Engineer: A phenylalanine near the C-terminus marks this site, a helix residue amid a surface made mostly of loops. The target is molybdopterin-guanine dinucleotide biosynthesis protein B from an Elusimicrobiota bacterium: MRTARAAAKTPVLSIIGRSGSGKTALLVRLVRRLSRKGWRIGTIKHCRHGFEADRPGKDSFRHFQAGASASMAVSPKMLAVVRRLKCPLSLASVVKEHLPGMDLVLAEGFKRERFPRIEVWRRAVGEAPVTAPGDARLVALVTDRPLPGYRQPQFHPSRVQDIVEFIEEEFL

The binder is a nanobody, numbered sequentially along its chain: EVQLVESGGGQVETGGSLRLSCQASGSTSRILSQAWFRQRPGKEREFVATIRVGSGAETYGSSVKGRFTISRDNAKSTVYLQMNSLKPEDTAVYYCYALLKNGESWGQGTQVTVSS

In silico complex, binder last:
Amino acid sequence: MRTARAAAKTPVLSIIGRSGSGKTALLVRLVRRLSRKGWRIGTIKHCRHGFEADRPGKDSFRHFQAGASASMAVSPKMLAVVRRLKCPLSLASVVKEHLPGMDLVLAEGFKRERFPRIEVWRRAVGEAPVTAPGDARLVALVTDRPLPGYRQPQFHPSRVQDIVEFIEEEFL
Amino acid sequence: EVQLVESGGGQVETGGSLRLSCQASGSTSRILSQAWFRQRPGKEREFVATIRVGSGAETYGSSVKGRFTISRDNAKSTVYLQMNSLKPEDTAVYYCYALLKNGESWGQGTQVTVSS
């Protein structure tokens, strides 16, 4: 029996959108505003095509490139970790294992994961939103034009304070 | 750790009514919204109705708007689906759903059969 009373799980909100929709720009503004208000914000980006680990100190990058299964760079105020994975991690497991102590985690992407999401959409993208109108995961849209068929709240991307207040009310 | 238990399914004649219930238990303070989905024979699961906790805002699928009503008893963390003017095409397994701040939860489903 898999029973242990887990600590309250950190809220996770995905920011979804097609390429060019402005989801990264929105996420950065949200992090800035929420952090300035004192919230501890974690972030995760879904890199579908891989990524090169940054170089959080050239020595630790060399350790990793030499074959270390994990390497760390640590300073009095910062920690960077690079770890090789044997299999993909779920969003839930990454949050639990690597982002403890956050008030909210904002995830960029992870469109197949089953968490609440905000979709960012711009008319210039020229395609329908990733999230269908009836998808229960969708809690709001951030759009430069009203989208018919969606009943969720819709915010203009310039109204960042309204979006922050929505997030505080619903998640915080 | 939210568990959802549906009840109220059954068989009814065309034009009849049924009321489904879904009680949530566990960490219910984490629920953002509760909803009903259905899966008709040979079809994919489809959205029926949702209600947002707090504001009480309701949204309906086009095929059920005007006939179905979702409501929530906040004290009991229980959502209801009042289904009126039922049609044979409403025959489906109806699933309760909760969107959580950190995920989602599904019920096991309850069968609704509308006979002609």

How do they meet?

Analyst: The structures are predicted, and every outcome comes from comparing modelled interfaces, not from measurement. The binder's CDR3 lies against target K9, P11, R114, P116 and F171. CDR1 also reaches P116 and F171, while CDR2 meets V139, R151 and E170. Each mutant is compared with the reference, the best design so far.

Engineer: What does K101->I + N102->Y do in the binder's CDR3?

Analyst: The modelled interaction is essentially unchanged, so the starting design remains the reference. Like lysine, isoleucine rests against target P11 and F171 and keeps a main-chain hydrogen bond to V12. Tyrosine takes over asparagine's contact with target K9. The charge at binder position 101 seems dispensable in this pairing.

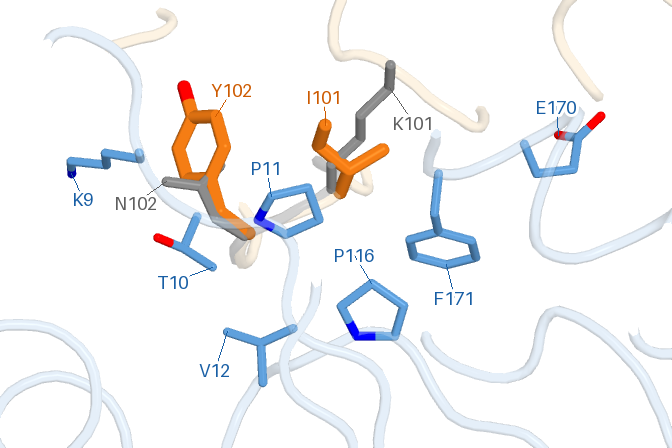
K101->I + N102->Y near target K9, P11 and F171, with old side chains gray, new ones orange and target residues blue. These views use one predicted model apiece and draw its polar contacts as dashes; the description keeps to bonds found in a majority of the models.

Engineer: And N102->V alone?

Analyst: It is computed to be unfavorable. Valine still touches target K9, so the contacts offer no clear reason.

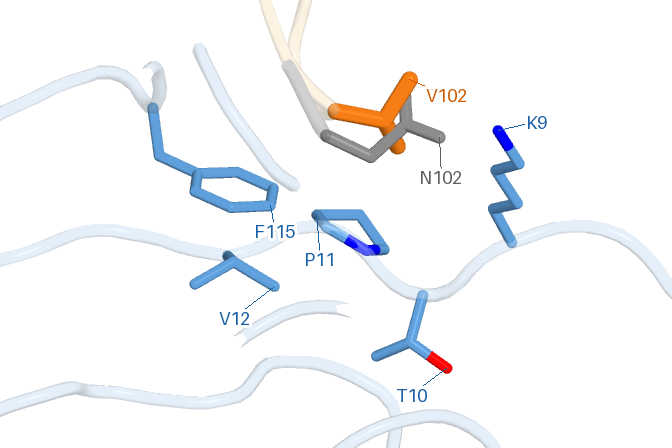
N102->V beside target K9, T10 and P11.

Engineer: What about Y97->F + L100->R + K101->R + E104->Q, all in CDR3?

Analyst: That set is expected to reduce affinity. Neutral glutamine stays against target R114 but loses the salt bridge, and binder R30 loses its hydrogen bond to the target's K9 backbone. The other mutated positions keep their contacts. A more positive loop may suit this basic surface poorly, though no single mutation can be blamed.

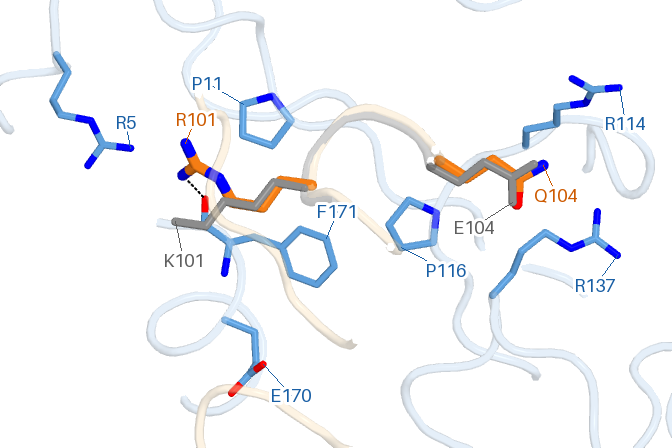
K101->R + E104->Q with target P11, R114 and F171.

Engineer: How does N102->L fare?

Analyst: The modelled interaction gets much weaker. Leucine reaches target T10 as well as K9, while binder L32 loses target E170. Taken with valine, this suggests that branched aliphatic side chains fit badly here, even when they touch more of the target.

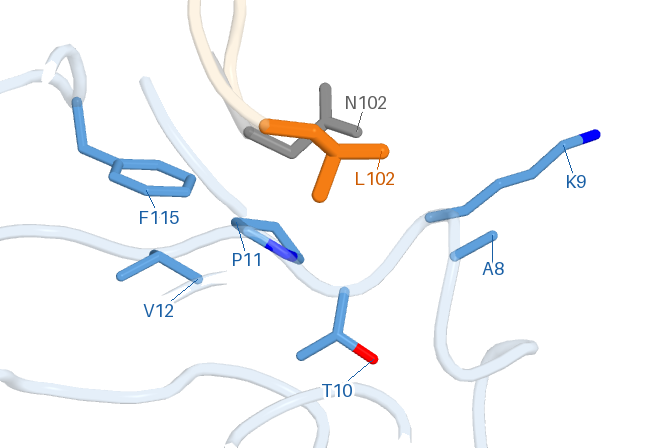
N102->L alongside target K9, T10 and P11.

Engineer: And Y97->W, at the base of CDR3?

Analyst: It is predicted to destabilize the complex. Tryptophan keeps target A136 and adds R137, but binder L32, F37 and T59 lose target E170, A136 and R151, respectively. The larger ring may nudge the whole nanobody out of position.

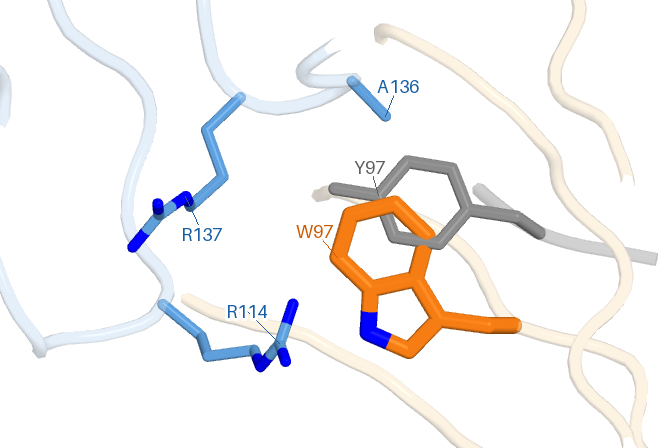
Y97->W near target R114, A136 and R137.

Engineer: What happens with R30->D + E104->R?

Analyst: This mutant is far less likely to bind, by the model, which cannot place it reliably. In the reference, R30 in CDR1 bonds to the target's K9 backbone, and E104 pairs with target R114. Aspartate cannot donate a hydrogen bond as arginine does, and an arginine facing R114 should be repelled, so either reversal could contribute.

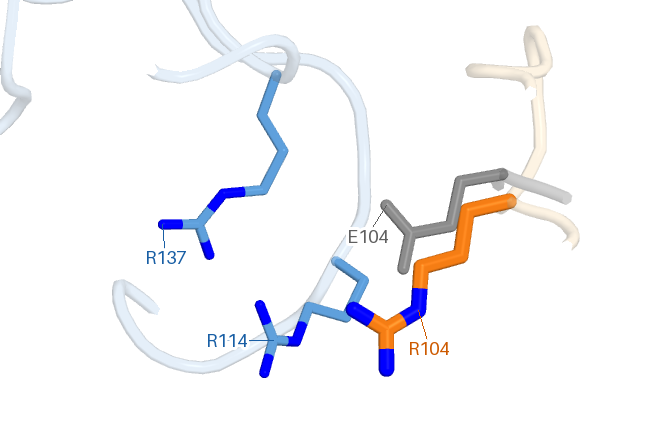
E104->R with target R114 and R137.

Engineer: What about T28->V + L99->I + K101->I + N102->Y?

Analyst: The combination is expected to enhance affinity and becomes the reference. Binder L99 touches target P116 and R137; isoleucine adds F115 and A136. Positions 101 and 102 keep their partners, and position 28 in CDR1 has no stable contact either way. Binder Y97 gains a hydrogen bond to target R114, although R30, L32 and F37 each lose a contact. Isoleucine's branching close to the backbone plausibly fits better at 99, but that mutation is not isolated.

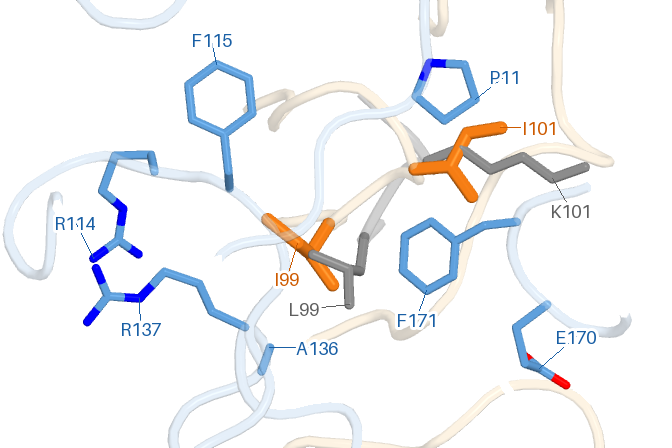
L99->I + K101->I among target P11, F115, A136 and F171.

Engineer: From there, A35->L + R52->S + I99->Q + I101->V?

Analyst: It is computed to be strongly unfavorable, with no dependable binding geometry. It removes binder R52, which forms a salt bridge with target E170, makes position 99 polar, shortens 101 and adds bulk near target A136. Their effects cannot be separated here.

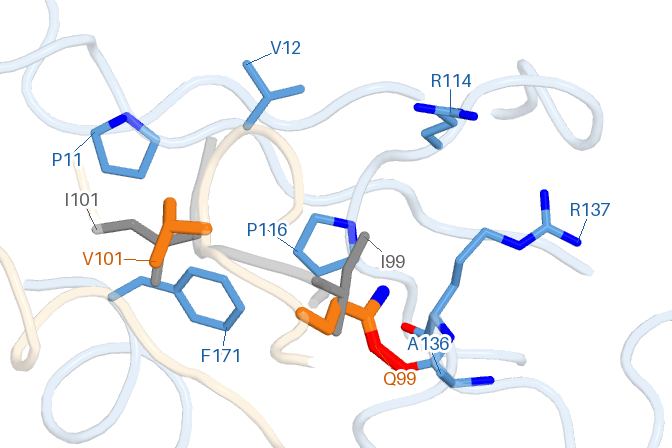
I99->Q + I101->V with target P11, P116, A136 and F171.

Engineer: And G103->H in CDR3?

Analyst: The modelled interaction weakens. Glycine only grazes the target's R114 to P116 stretch, whereas histidine presses against R114 and F115, and binder Y97 loses its bond to R114. A side chain here may crowd that loop.

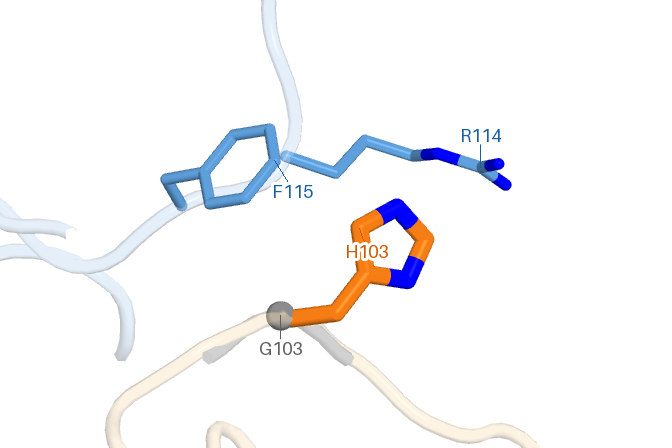
G103->H beside target R114 and F115.

Engineer: What does E58->W do in CDR2?

Analyst: Predicted binding stays about level, and the reference stands. Tryptophan lies against target R151, but the existing hydrogen bond to that residue uses the binder's backbone and survives the swap. The side chain may matter little.

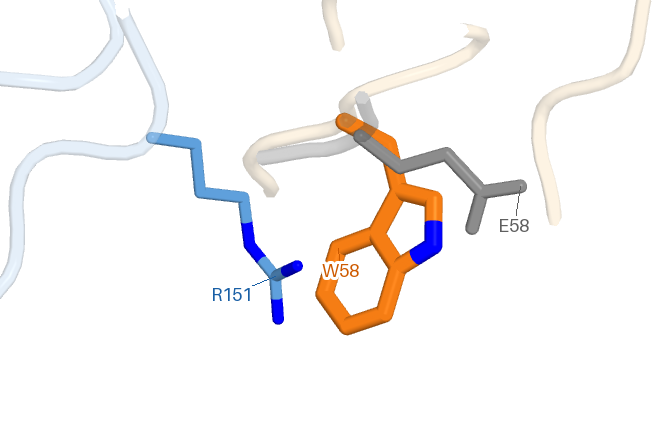
E58->W next to target R151.

Engineer: What about I99->Q by itself?

Analyst: It is predicted to destabilize the complex severely, leaving no trustworthy placement. Isoleucine sits among target F115, P116, A136 and R137, where an amide would probably be buried without adequate hydrogen-bond partners. This mutation alone could account for the earlier mutant that contains it.

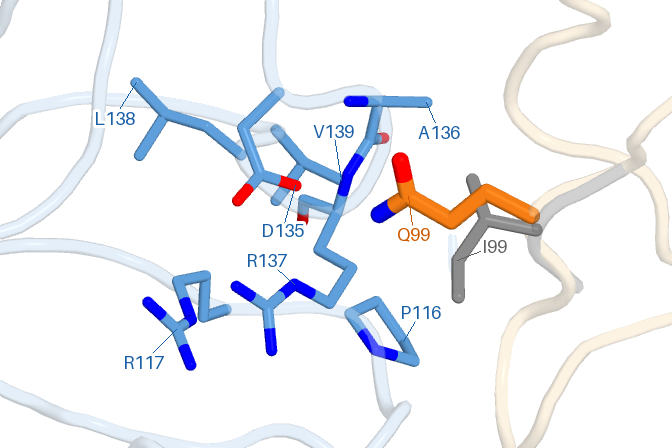
I99->Q, laid onto the reference's pose, near target P116, A136 and R137.

Engineer: And R52->I + E58->T, both in CDR2?

Analyst: The modelled interaction gets stronger, making this the new reference. Position 52 gives up its salt bridge to target E170 and its bond to the V139 backbone, and settles against Q152. Position 58 loses its bond to target R151. In exchange, binder L32 reaches target V139, and binder T50 bonds to the G134 backbone and touches A136. The smaller residue at 52 may let neighboring residues seat more closely, though the two mutations share the credit.

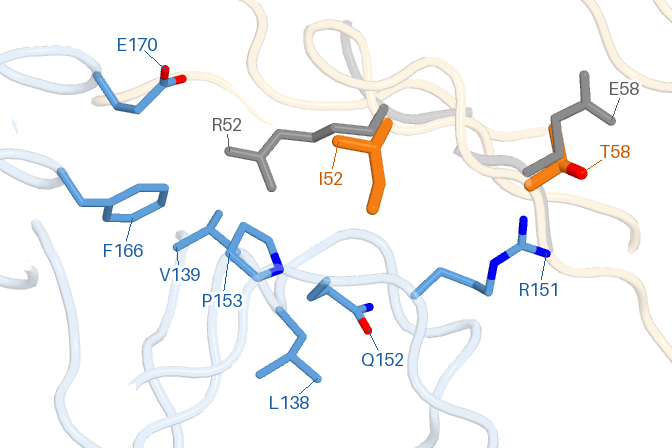
R52->I + E58->T with target V139, R151, Q152 and E170.

Engineer: How about L100->T in CDR3?

Analyst: It is computed to be favorable and is carried forward. Neither side chain does more than brush target P116. However, binder Y102 now also meets target T10 and P11, and binder E104 gains a main-chain hydrogen bond with R114. The benefit looks indirect, perhaps because threonine favors a better loop shape.

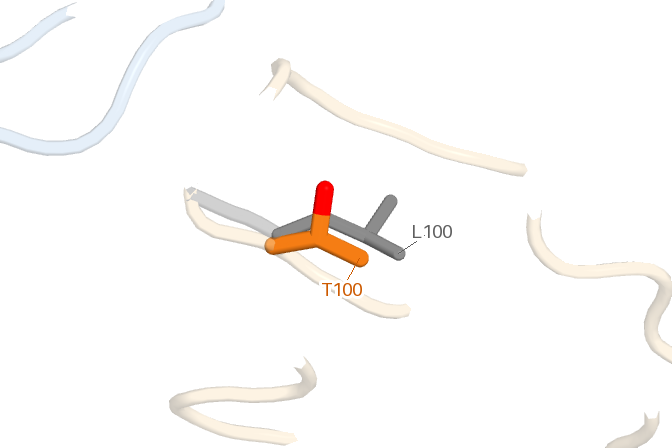
L100->T, with no target residue close enough to show.

Engineer: What comes of A57->G + I99->L + T100->L + I101->S?

Analyst: By the model, that mutant is less likely to bind. Glycine nearly lets go of target R151, leucine at 99 loses F115 and A136, and serine loses P11 while retaining the backbone bond to V12. Thinner packing is a likely cause, along with undoing the helpful threonine at 100.

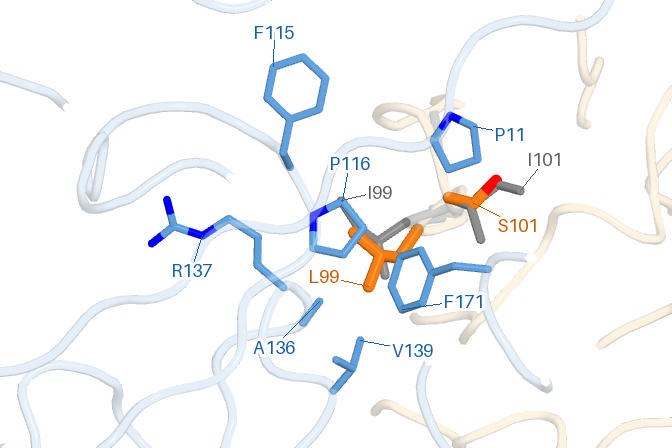
I99->L + I101->S among target P11, F115, A136 and F171.

Engineer: And S33->T + A57->G + I99->L + I101->R?

Analyst: Affinity is expected to fall. Position 33 in CDR1 keeps target A136, and arginine keeps P11 and F171 while adding a bond to the F171 backbone. But binder positions 57 and 99 shed the same packing as before, and E104 loses its main-chain bond to target R114. Those losses may outweigh the new bond.

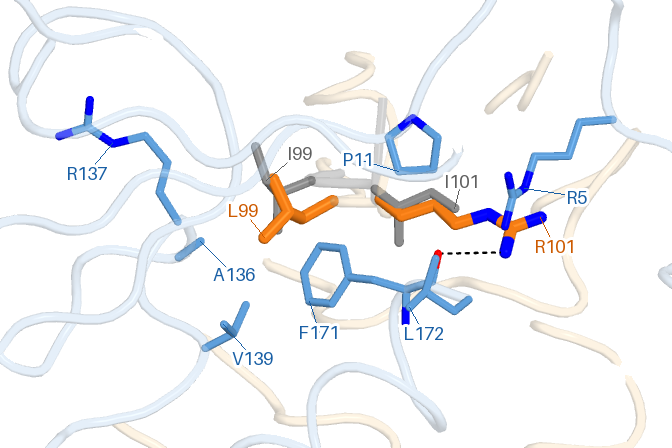
I99->L + I101->R near target P11, A136, R137 and F171.

Engineer: What about L32->V + T50->Q + I52->Q + I101->L?

Analyst: Together they are predicted to destabilize the complex greatly. The shorter valine in CDR1 loses target F171, position 50 moves its hydrogen bond from the G134 backbone to that of A136, and position 52 no longer sits firmly against R151 and Q152. Leucine preserves the contacts at 101, but binder F47, T59 and I99 each lose one, suggesting a broad loosening.

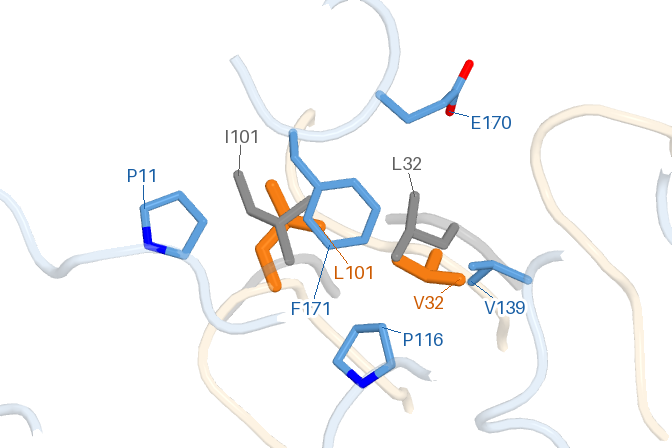
L32->V + I101->L with target P11, P116, V139 and F171.

Engineer: And I99->S + Y102->F?

Analyst: The pair is computed to be unfavorable. Serine bonds to the target's A136 backbone but abandons F115, P116 and R137. Phenylalanine keeps all of tyrosine's partners, so lost packing at 99 is the likelier cause, although neither mutation appears alone.

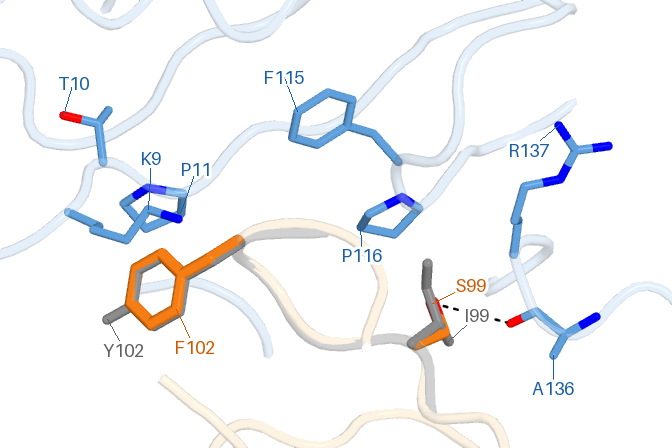
I99->S + Y102->F near target K9, P11, F115 and A136.

Engineer: Which design comes out best overall?

Analyst: The one carrying T28->V + R52->I + E58->T + L99->I + L100->T + K101->I + N102->Y. It is predicted to bind far better than the start, with a confidently modelled interface: EVQLVESGGGQVETGGSLRLSCQASGSVSRILSQAWFRQRPGKEREFVATIIVGSGATTYGSSVKGRFTISRDNAKSTVYLQMNSLKPEDTAVYYCYAITIYGESWGQGTQVTVSS

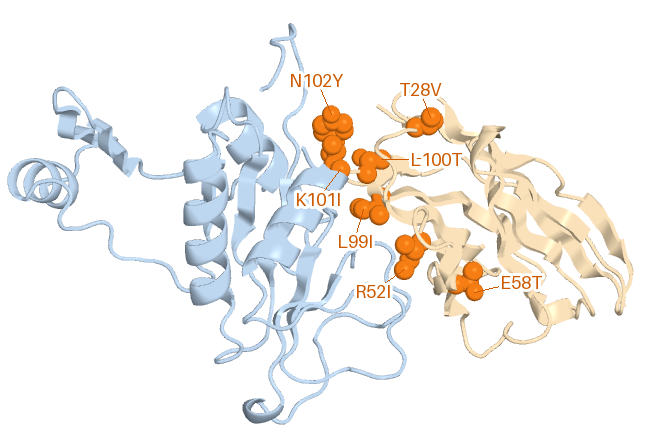
The final complex, with the target pale blue, the binder pale orange and side chains that differ from the start as orange spheres.

Engineer: So what does this target want from a binder?

Analyst: The predictions favor a closely fitted, nonpolar CDR3 core. Isoleucine at 99 fills the space among target F115, P116, A136 and R137. Position 101 pairs its backbone with target V12 and appears to need enough hydrocarbon to span P11 and F171. Around these, the preferred loop has threonine at 100, tyrosine at 102 along target K9 to P11, glycine at 103 and glutamate at 104 beside target R114.

Outside CDR3, the favored arrangement has binder L32 against target F171, T50 bonded to the target's G134 backbone and I52 against target R151 and Q152, though that evidence comes from combined mutations. The predictions argue against polar residues at 99, valine or leucine at 102, added bulk at 97 or 103, and probably removing or reversing the negative charge at 104.